The target is the toxin Doc, with this sequence: MAARHKVDPPRHDQHHPDAFWRAAVFLEECVLLRPLPARNEFFGYSVAIAYLEASEERVDTKFELWRELIHQIRALRLDSYEIAERLRSWRAQ

The starting design is an 83-residue helical minibinder: MSKAEKLLAKVYKLAKKVAELMTKSPESPGFAEKVKERRKEVDELEEEYEEVSKTSDDEDSLIFILVLIKALYIMFKRLEKQA

Backbone model:
């Protein structure tokens, strides 16, 4: 519980470690590592939004797209950078 | 443990309780009262965060505390619609 995760970008991708990348890692960790006894998907969704807001970023999309993203994460179809790109595509002004 | 680390542990413990509450039927006895009780606990922890943030140099813990508190409020928006 006291361990802190350091999030490293992929070595051969040109992705910059911004708020969306860290939010994606938090979402992925909640969905896959299950830190709570239940509702880890909704927790991950909530943490990702909260982190983006704390970083002065906002996303604006339908909850159905969040559910689809989370489903793909559970299915191990996406890595952290793909998750981050999806979140960036939802960036609101 | 520092004050910030102790507060982080409290917020995380509350997150576990809120997650458990989300698994219960809104029709279960005392559900609305439990939602109100957990909401009060989050508000109290947010007040403690404001005080701890004034004197703590543990920025990593402070960031996690803030993010978790914000996440809990998002979770409560859903619980309150159900109650």
């Amino acid at each position: 519980m006291a361990a802190r995760h350091k999030v490293d970008p992929p070595r051969h991708d040109q992705h910059h470690p911004d708020a969306f990348w860290r939010a994606a890692v938090f979402l992925e960790e909640c969905v896959l590592l299950r830190p709570l006894p239940a509702r880890n998907e909704f927790f991950g969704y909530s943490v990702a939004i909260a982190y983006l807001e704390a970083s002065e970023e906002r996303v604006d999309t339908k909850f159905e797209l969040w559910r689809e993203l989370i489903h793909q994460i559970r299915a191990l179809r996406l890595d952290s950078y793909e998750i981050a790109e999806r979140l960036r595509s939802w960036r609101a002004q | 443990m520092s004050k910030a680390e102790k507060l982080l542990a409290k917020v995380y413990k509350l997150a576990k309780k809120v997650a458990e509450l989300m698994t219960k039927s809104p029709e279960s006895p005392g559900f609305a009262e439990k939602v109100k009780e957990r909401r009060k606990e989050v508000d109290e922890l947010e007040e403690e965060y404001e005080e701890v943030s004034k004197t703590s140099d543990d920025e990593d813990s402070l960031i996690f505390i803030l993010v978790l508190i914000k996440a809990l409020y998002i979770m409560f928006k859903r619980l309150e619609k159900q109650a």

The site on Doc has two parts: a loop running from P35 to R39, and a largely hydrophobic helical surface that includes F26, F42, F43, S46, V47, I49, A50, Y51 and A54. The binder's helix 1 lies along the loop, while its helix 3 covers the helical surface. Every structure and outcome here is computed, and none is measured in an experiment. Replacements are always in the binder, and each candidate is compared with the current lead, the best design so far.

Candidate 1: What does K70L do, given that the binder's K70, on helix 3, rests against Doc's A50 and A54?

Result: It is predicted to weaken binding. The candidate cannot be placed reliably on Doc, so there are no contacts to explain why.

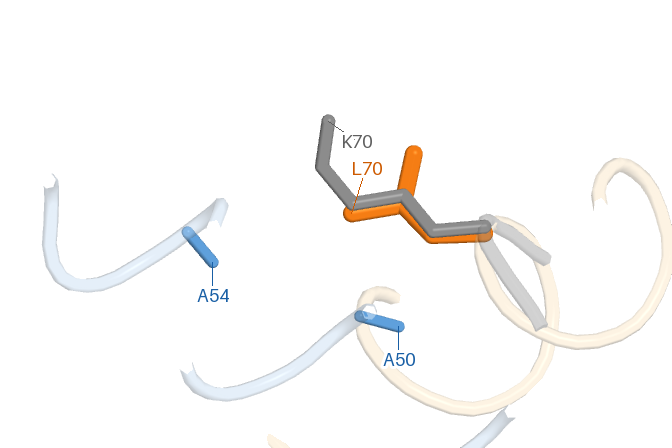
K70L is shown beside Doc's A50 and A54, with the old side chain in gray, the new one in orange and target residues in blue. Here and below, any dashes link polar atoms that lie close in one sampled model; the description keeps to bonds found in a majority of the models.

Candidate 2: On helix 1, A19 touches L36 in Doc's loop. What happens with A19S?

Result: Predicted affinity increases greatly, and this becomes the current lead. Serine touches the same L36, so the contacts do not explain the gain. Possibly a small polar side chain suits the edge of a loop, where backbone groups and water are close by.

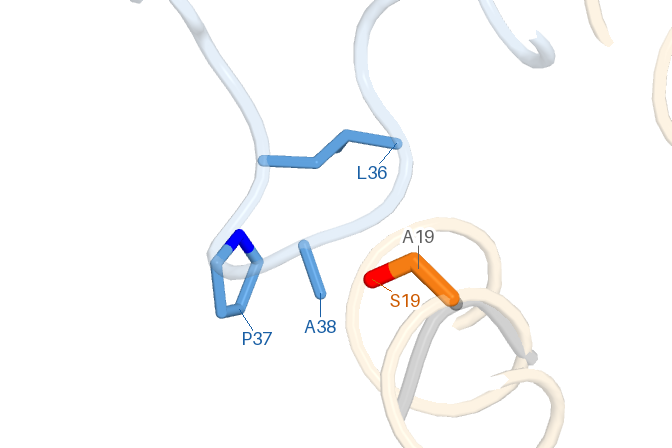
A19S is shown with Doc's L36, P37 and A38.

Candidate 3: The binder's E20 lies against Doc's P37, and its F64 against Doc's F26. How does E20K+F64L fare?

Result: The modelled interface improves, and both replacements are carried forward. Each new side chain keeps its predecessor's partner, and the binder's A15 now meets Doc's L36. The charge reversal or the smaller hydrophobic group might let the binder settle better, but this pair cannot tell us which.

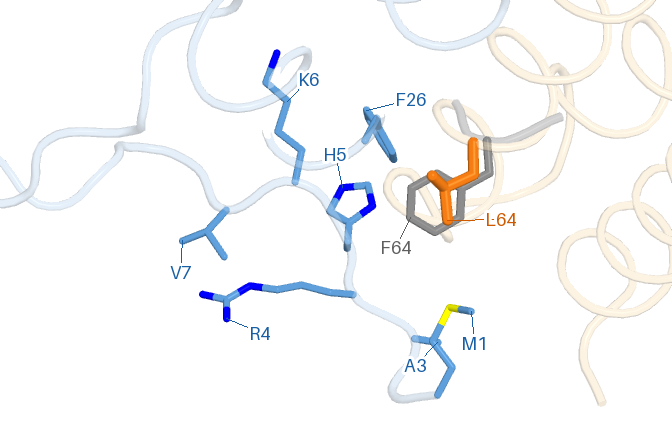
F64L is shown with Doc's F26 and N-terminal residues, including M1 and R4.

Candidate 4: What about E5D+I74M? The binder's E5 has no lasting contact with Doc, whereas I74 sits among the target's F42, S46 and I49.

Result: The pair is predicted to be deleterious and is dropped. M74 keeps Doc's S46 and I49 but trades F42 for Y45, and the binder's K70 loses Doc's A54. Flexible methionine may fit here less snugly than branched isoleucine, though E5D could also contribute.

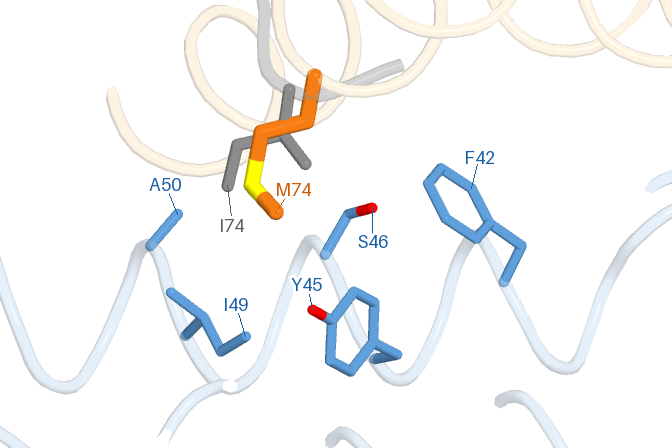
I74M is shown with Doc's F42, Y45, S46, I49 and A50.

Candidate 5: In the current lead, D60 makes no consistent contact with the target, and K70 still spans Doc's A50 and A54. What comes of D60S+K70L?

Result: Predicted affinity decreases sharply, so the lead stands. S60 is likewise unengaged, and L70 reaches only Doc's A50. The binder's A15 also loses Doc's L36. Lysine's long carbon chain may bridge the two alanines better than leucine can, although the effect of D60S is not separated out.

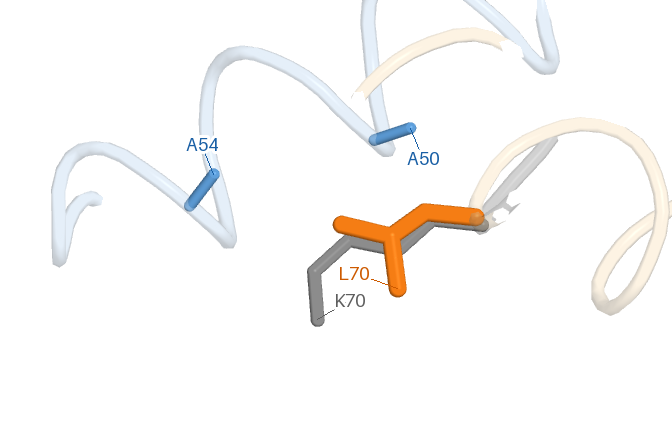
K70L is shown with Doc's A50 and A54.

Candidate 6: How does S19Y+L64G play out, when S19 touches Doc's L36 and L64 touches Doc's F26?

Result: It is predicted to weaken binding severely and is set aside. No dependable bound structure emerges. Tyrosine could crowd the loop, while glycine removes a hydrophobic side chain and tends to destabilize helices, so either might be responsible.

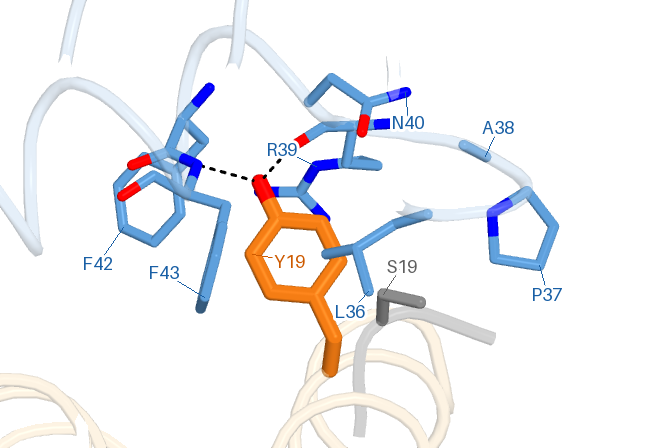
S19Y is shown with Doc's L36 through N40, F42 and F43.

Candidate 7: On helix 3, I63 only grazes Doc's Y51, and F76 has no regular partner on the target. What is the effect of I63F+F76I?

Result: This pair is predicted to strengthen binding, and both replacements join the current lead. F63 lies against Doc's Y51 and A54, while I76 stays out of the interface. The aromatic ring's greater reach is a plausible cause, but neither change is tested alone.

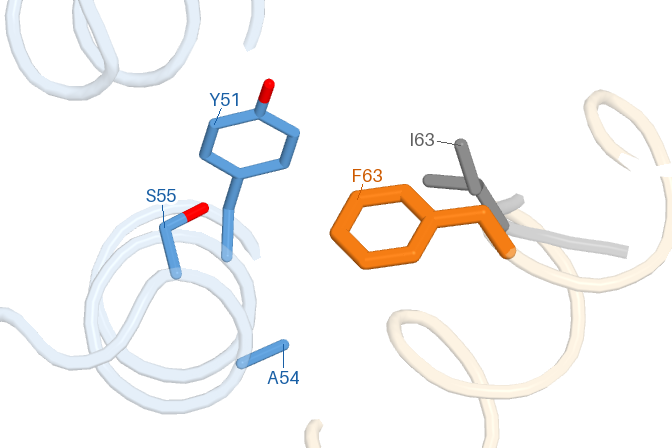
I63F is shown with Doc's Y51, A54 and S55.

Candidate 8: With S19 next to Doc's L36 and K70 across Doc's A50 and A54, what does S19A+K70M bring?

Result: The modelled interface deteriorates badly, and the lead is unchanged. The binder's placement is too uncertain to read contacts from. Undoing the favorable A19S probably accounts for some of the loss, which leaves methionine's share unknown.

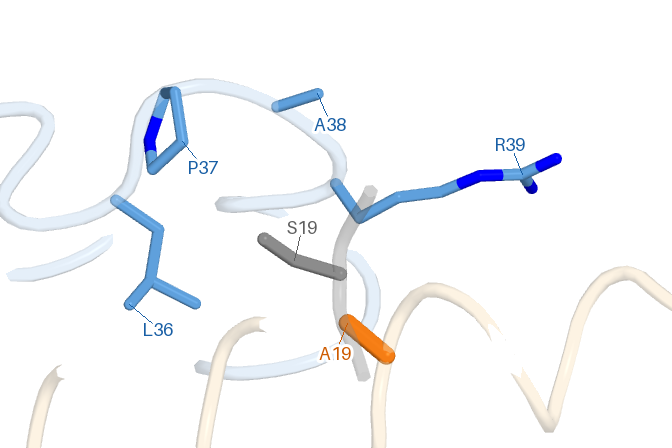
S19A is shown with Doc's loop residues L36 through R39.

Candidate 9: The binder's I74 contacts Doc's F42, S46 and I49, and R78, a helical turn along, also leans on F42. How does I74V+R78Y compare?

Result: Predicted affinity decreases, and neither replacement is kept. Y78 still meets Doc's F42, but V74 retains only S46. Valine is one carbon smaller than isoleucine, so lost packing is a reasonable explanation, without ruling out a cost from the tyrosine.

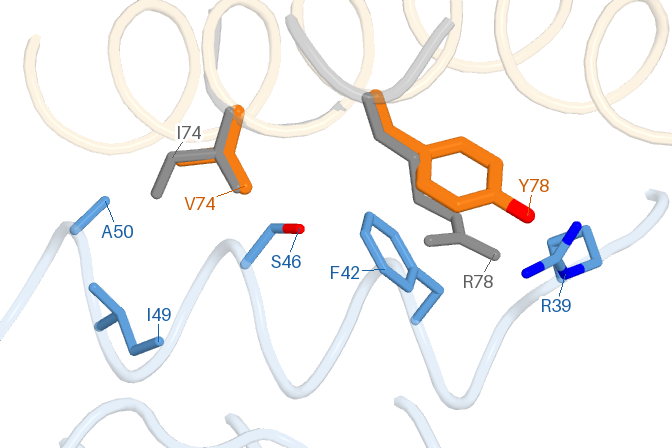
I74V+R78Y is shown with Doc's R39, F42, S46, I49 and A50.

Candidate 10: What does S19Y do by itself, replacing the serine beside Doc's L36?

Result: It is predicted to be strongly deleterious, so serine stays. Y19 touches Doc's L36, P37 and A38 and hydrogen-bonds to the A38 backbone. The binder's L66, K70 and I74 also pick up Doc's A54, E53 and A50, respectively. On helix 1, however, A15 loses Doc's L36, and K16 and K20 both lose P37. The bulky ring seems to lever that helix away from the loop, at a cost the new contacts do not repay.

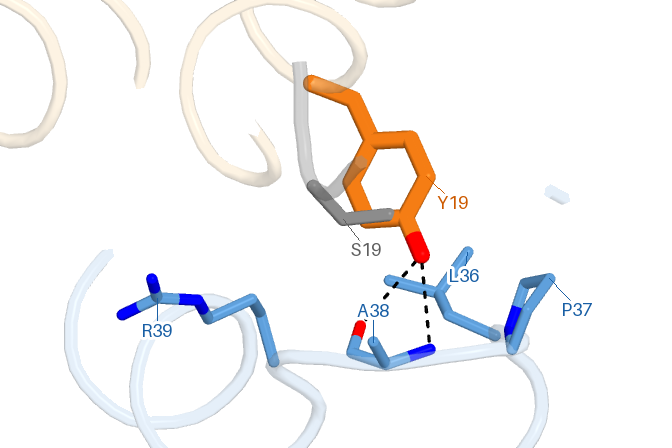
S19Y is shown with Doc's L36, P37, A38 and R39.

Candidate 11: In the middle of helix 3, L68 presses against Doc's F43. What follows from L68K?

Result: A large drop in predicted affinity leaves the lead in place. No convincing bound arrangement is found. A likely reason is that lysine brings a charge to a hydrophobic contact, where shedding its surrounding water is costly.

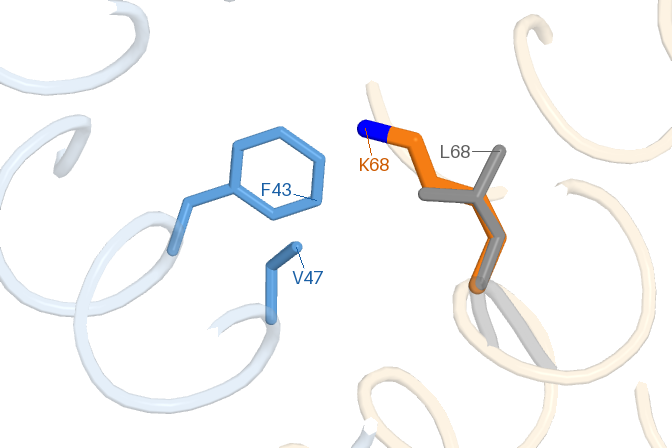
L68K is shown with Doc's F43 and V47, the variant superimposed on the earlier design's pose.

Candidate 12: How does the design respond to I74T, at the isoleucine nestled against Doc's F42, S46 and I49?

Result: The replacement is predicted to weaken binding and is not retained. T74 holds on to Doc's F42 and S46 but no longer reaches I49. Threonine is branched like isoleucine but smaller and more polar, so it probably covers this patch less well.

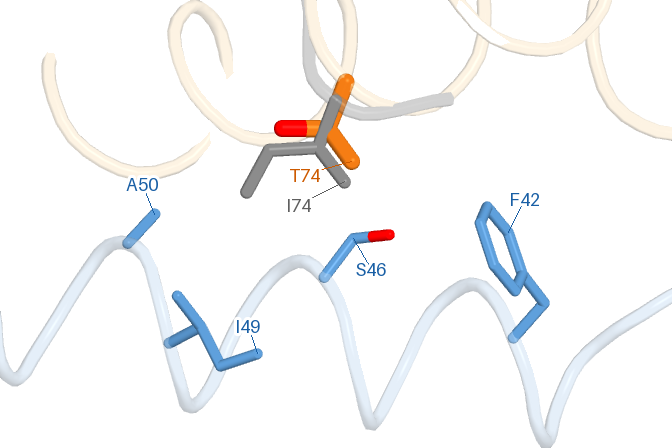
I74T is shown with Doc's F42, S46, I49 and A50.

Candidate 13: The binder's A15 and S19 share Doc's L36 as a partner. What happens with A15V+S19Y?

Result: The modelled interface deteriorates markedly, and the pair is discarded. V15 only brushes Doc's F43. Y19 repeats its loop contacts and its hydrogen bond to Doc's A38 backbone, and helix 3 gains the same contacts as in candidate 10. Again the binder's K16 and K20 lose Doc's P37, and now L64 loses Doc's F26 too. Tyrosine alone already carries a large penalty, so little can be concluded about valine.

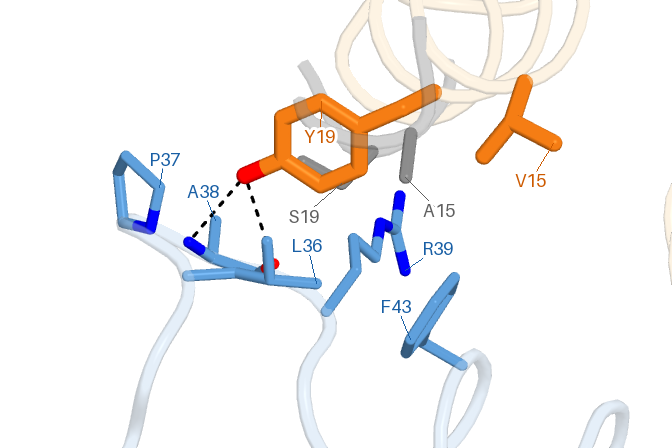
A15V+S19Y is shown with Doc's L36 through R39 and F43.

Candidate 14: What does A15R+R78L do, where A15 sits against Doc's L36 and R78 against Doc's F42?

Result: Predicted affinity decreases steeply, and the lead holds. The model gives no trustworthy placement. Arginine may be too large and too charged for the space alanine occupies, but the change at position 78 could matter as well.

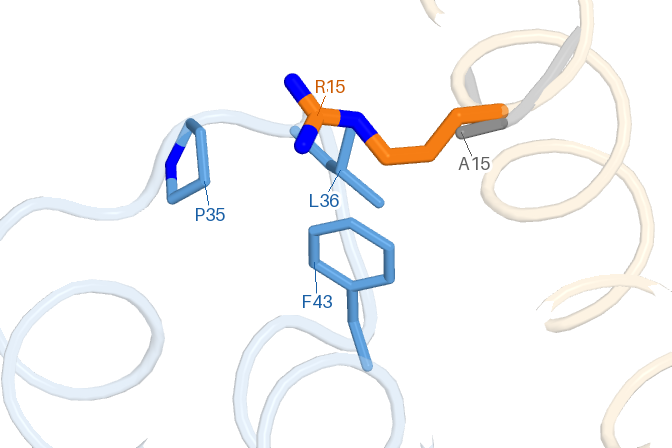
A15R is shown with Doc's P35, L36 and F43, the variant superimposed on the earlier design's pose.

Candidate 15: The binder's L64 touches Doc's F26. What if L64F restores the starting residue?

Result: It is predicted to be about neutral, and the current lead keeps leucine. F64 contacts Doc's F26 and also M1, so either hydrophobic side chain appears adequate. This hints that E20K mattered in candidate 3, although the neighboring position 63 has changed since then.

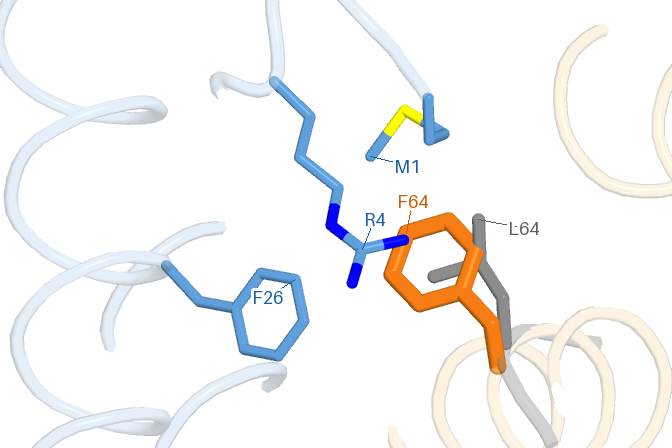
L64F is shown with Doc's M1, R4 and F26, the old binder superimposed on the new pose.

Candidate 16: On helix 3, F63 covers Doc's Y51 and A54, and A71 sits close against Doc's S46 and V47. How does F63V+A71M fare?

Result: It is predicted to be highly deleterious and is not adopted. The complex is too uncertain to show new contacts. Valine may give up the ring's reach, and methionine may not fit where the helices approach closely, but the two effects cannot be separated.

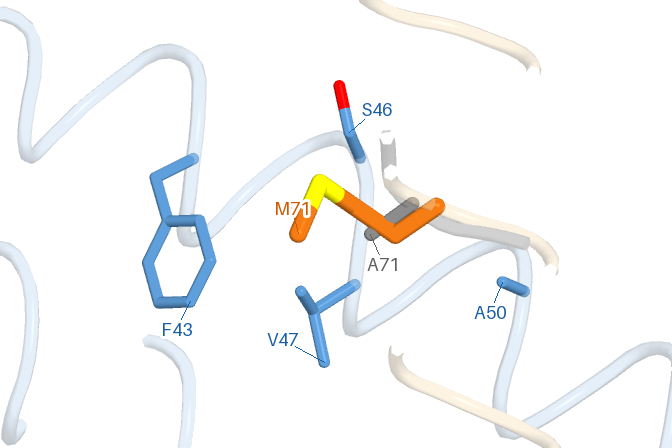
A71M is shown with Doc's F43, S46, V47 and A50.

The best design overall is candidate 7, which carries A19S+E20K+I63F+F64L+F76I. Its interface is modelled with confidence, and it is predicted to bind far better than the starting design.

Its sequence is: MSKAEKLLAKVYKLAKKVSKLMTKSPESPGFAEKVKERRKEVDELEEEYEEVSKTSDDEDSLFLILVLIKALYIMIKRLEKQA

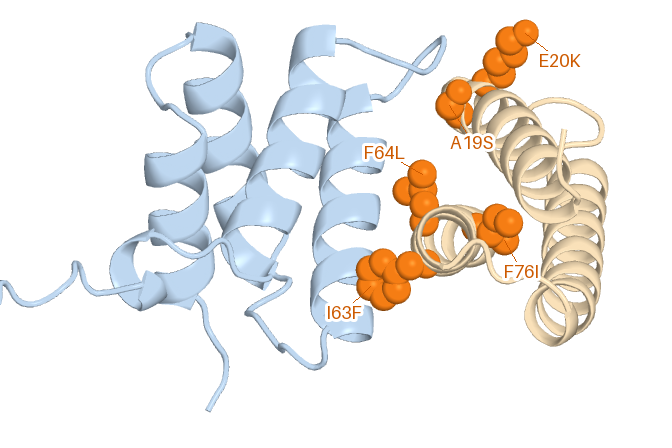
The whole final complex is shown with Doc in pale blue, the binder in pale orange and the side chains that differ from the start as orange spheres.

Along Doc's loop, the predictions favor a closely seated helix 1. The binder's Y12, A15 and S19 gather around Doc's L36, while K16 and K20 lie against Doc's P37. The binder's M22 touches Doc's R39 and F42 and makes a backbone hydrogen bond to R39. Position 19 shows the clearest preference: small, polar serine does much better than either alanine or tyrosine. A small residue at 15 also looks prudent, though that evidence comes only from paired replacements.

On Doc's helical surface, the predictions favor hydrophobic side chains sized to fit. For helix 3, that suggests an aromatic ring at 63 against Doc's Y51 and A54, leucine or phenylalanine at 64 against F26, and leucine at 68 against F43. It also suggests lysine at 70 across Doc's A50 and A54, probably alanine at 71, and isoleucine at 74 to reach Doc's F42, S46 and I49 together. The binder's V67, M75 and R78 complete this face, though none is varied alone. The changes to avoid are bulk at 19, lysine at 68, leucine at 70 and a smaller or more polar residue at 74. A replacement that adds contacts of its own can still lower predicted affinity when its neighbors lose theirs.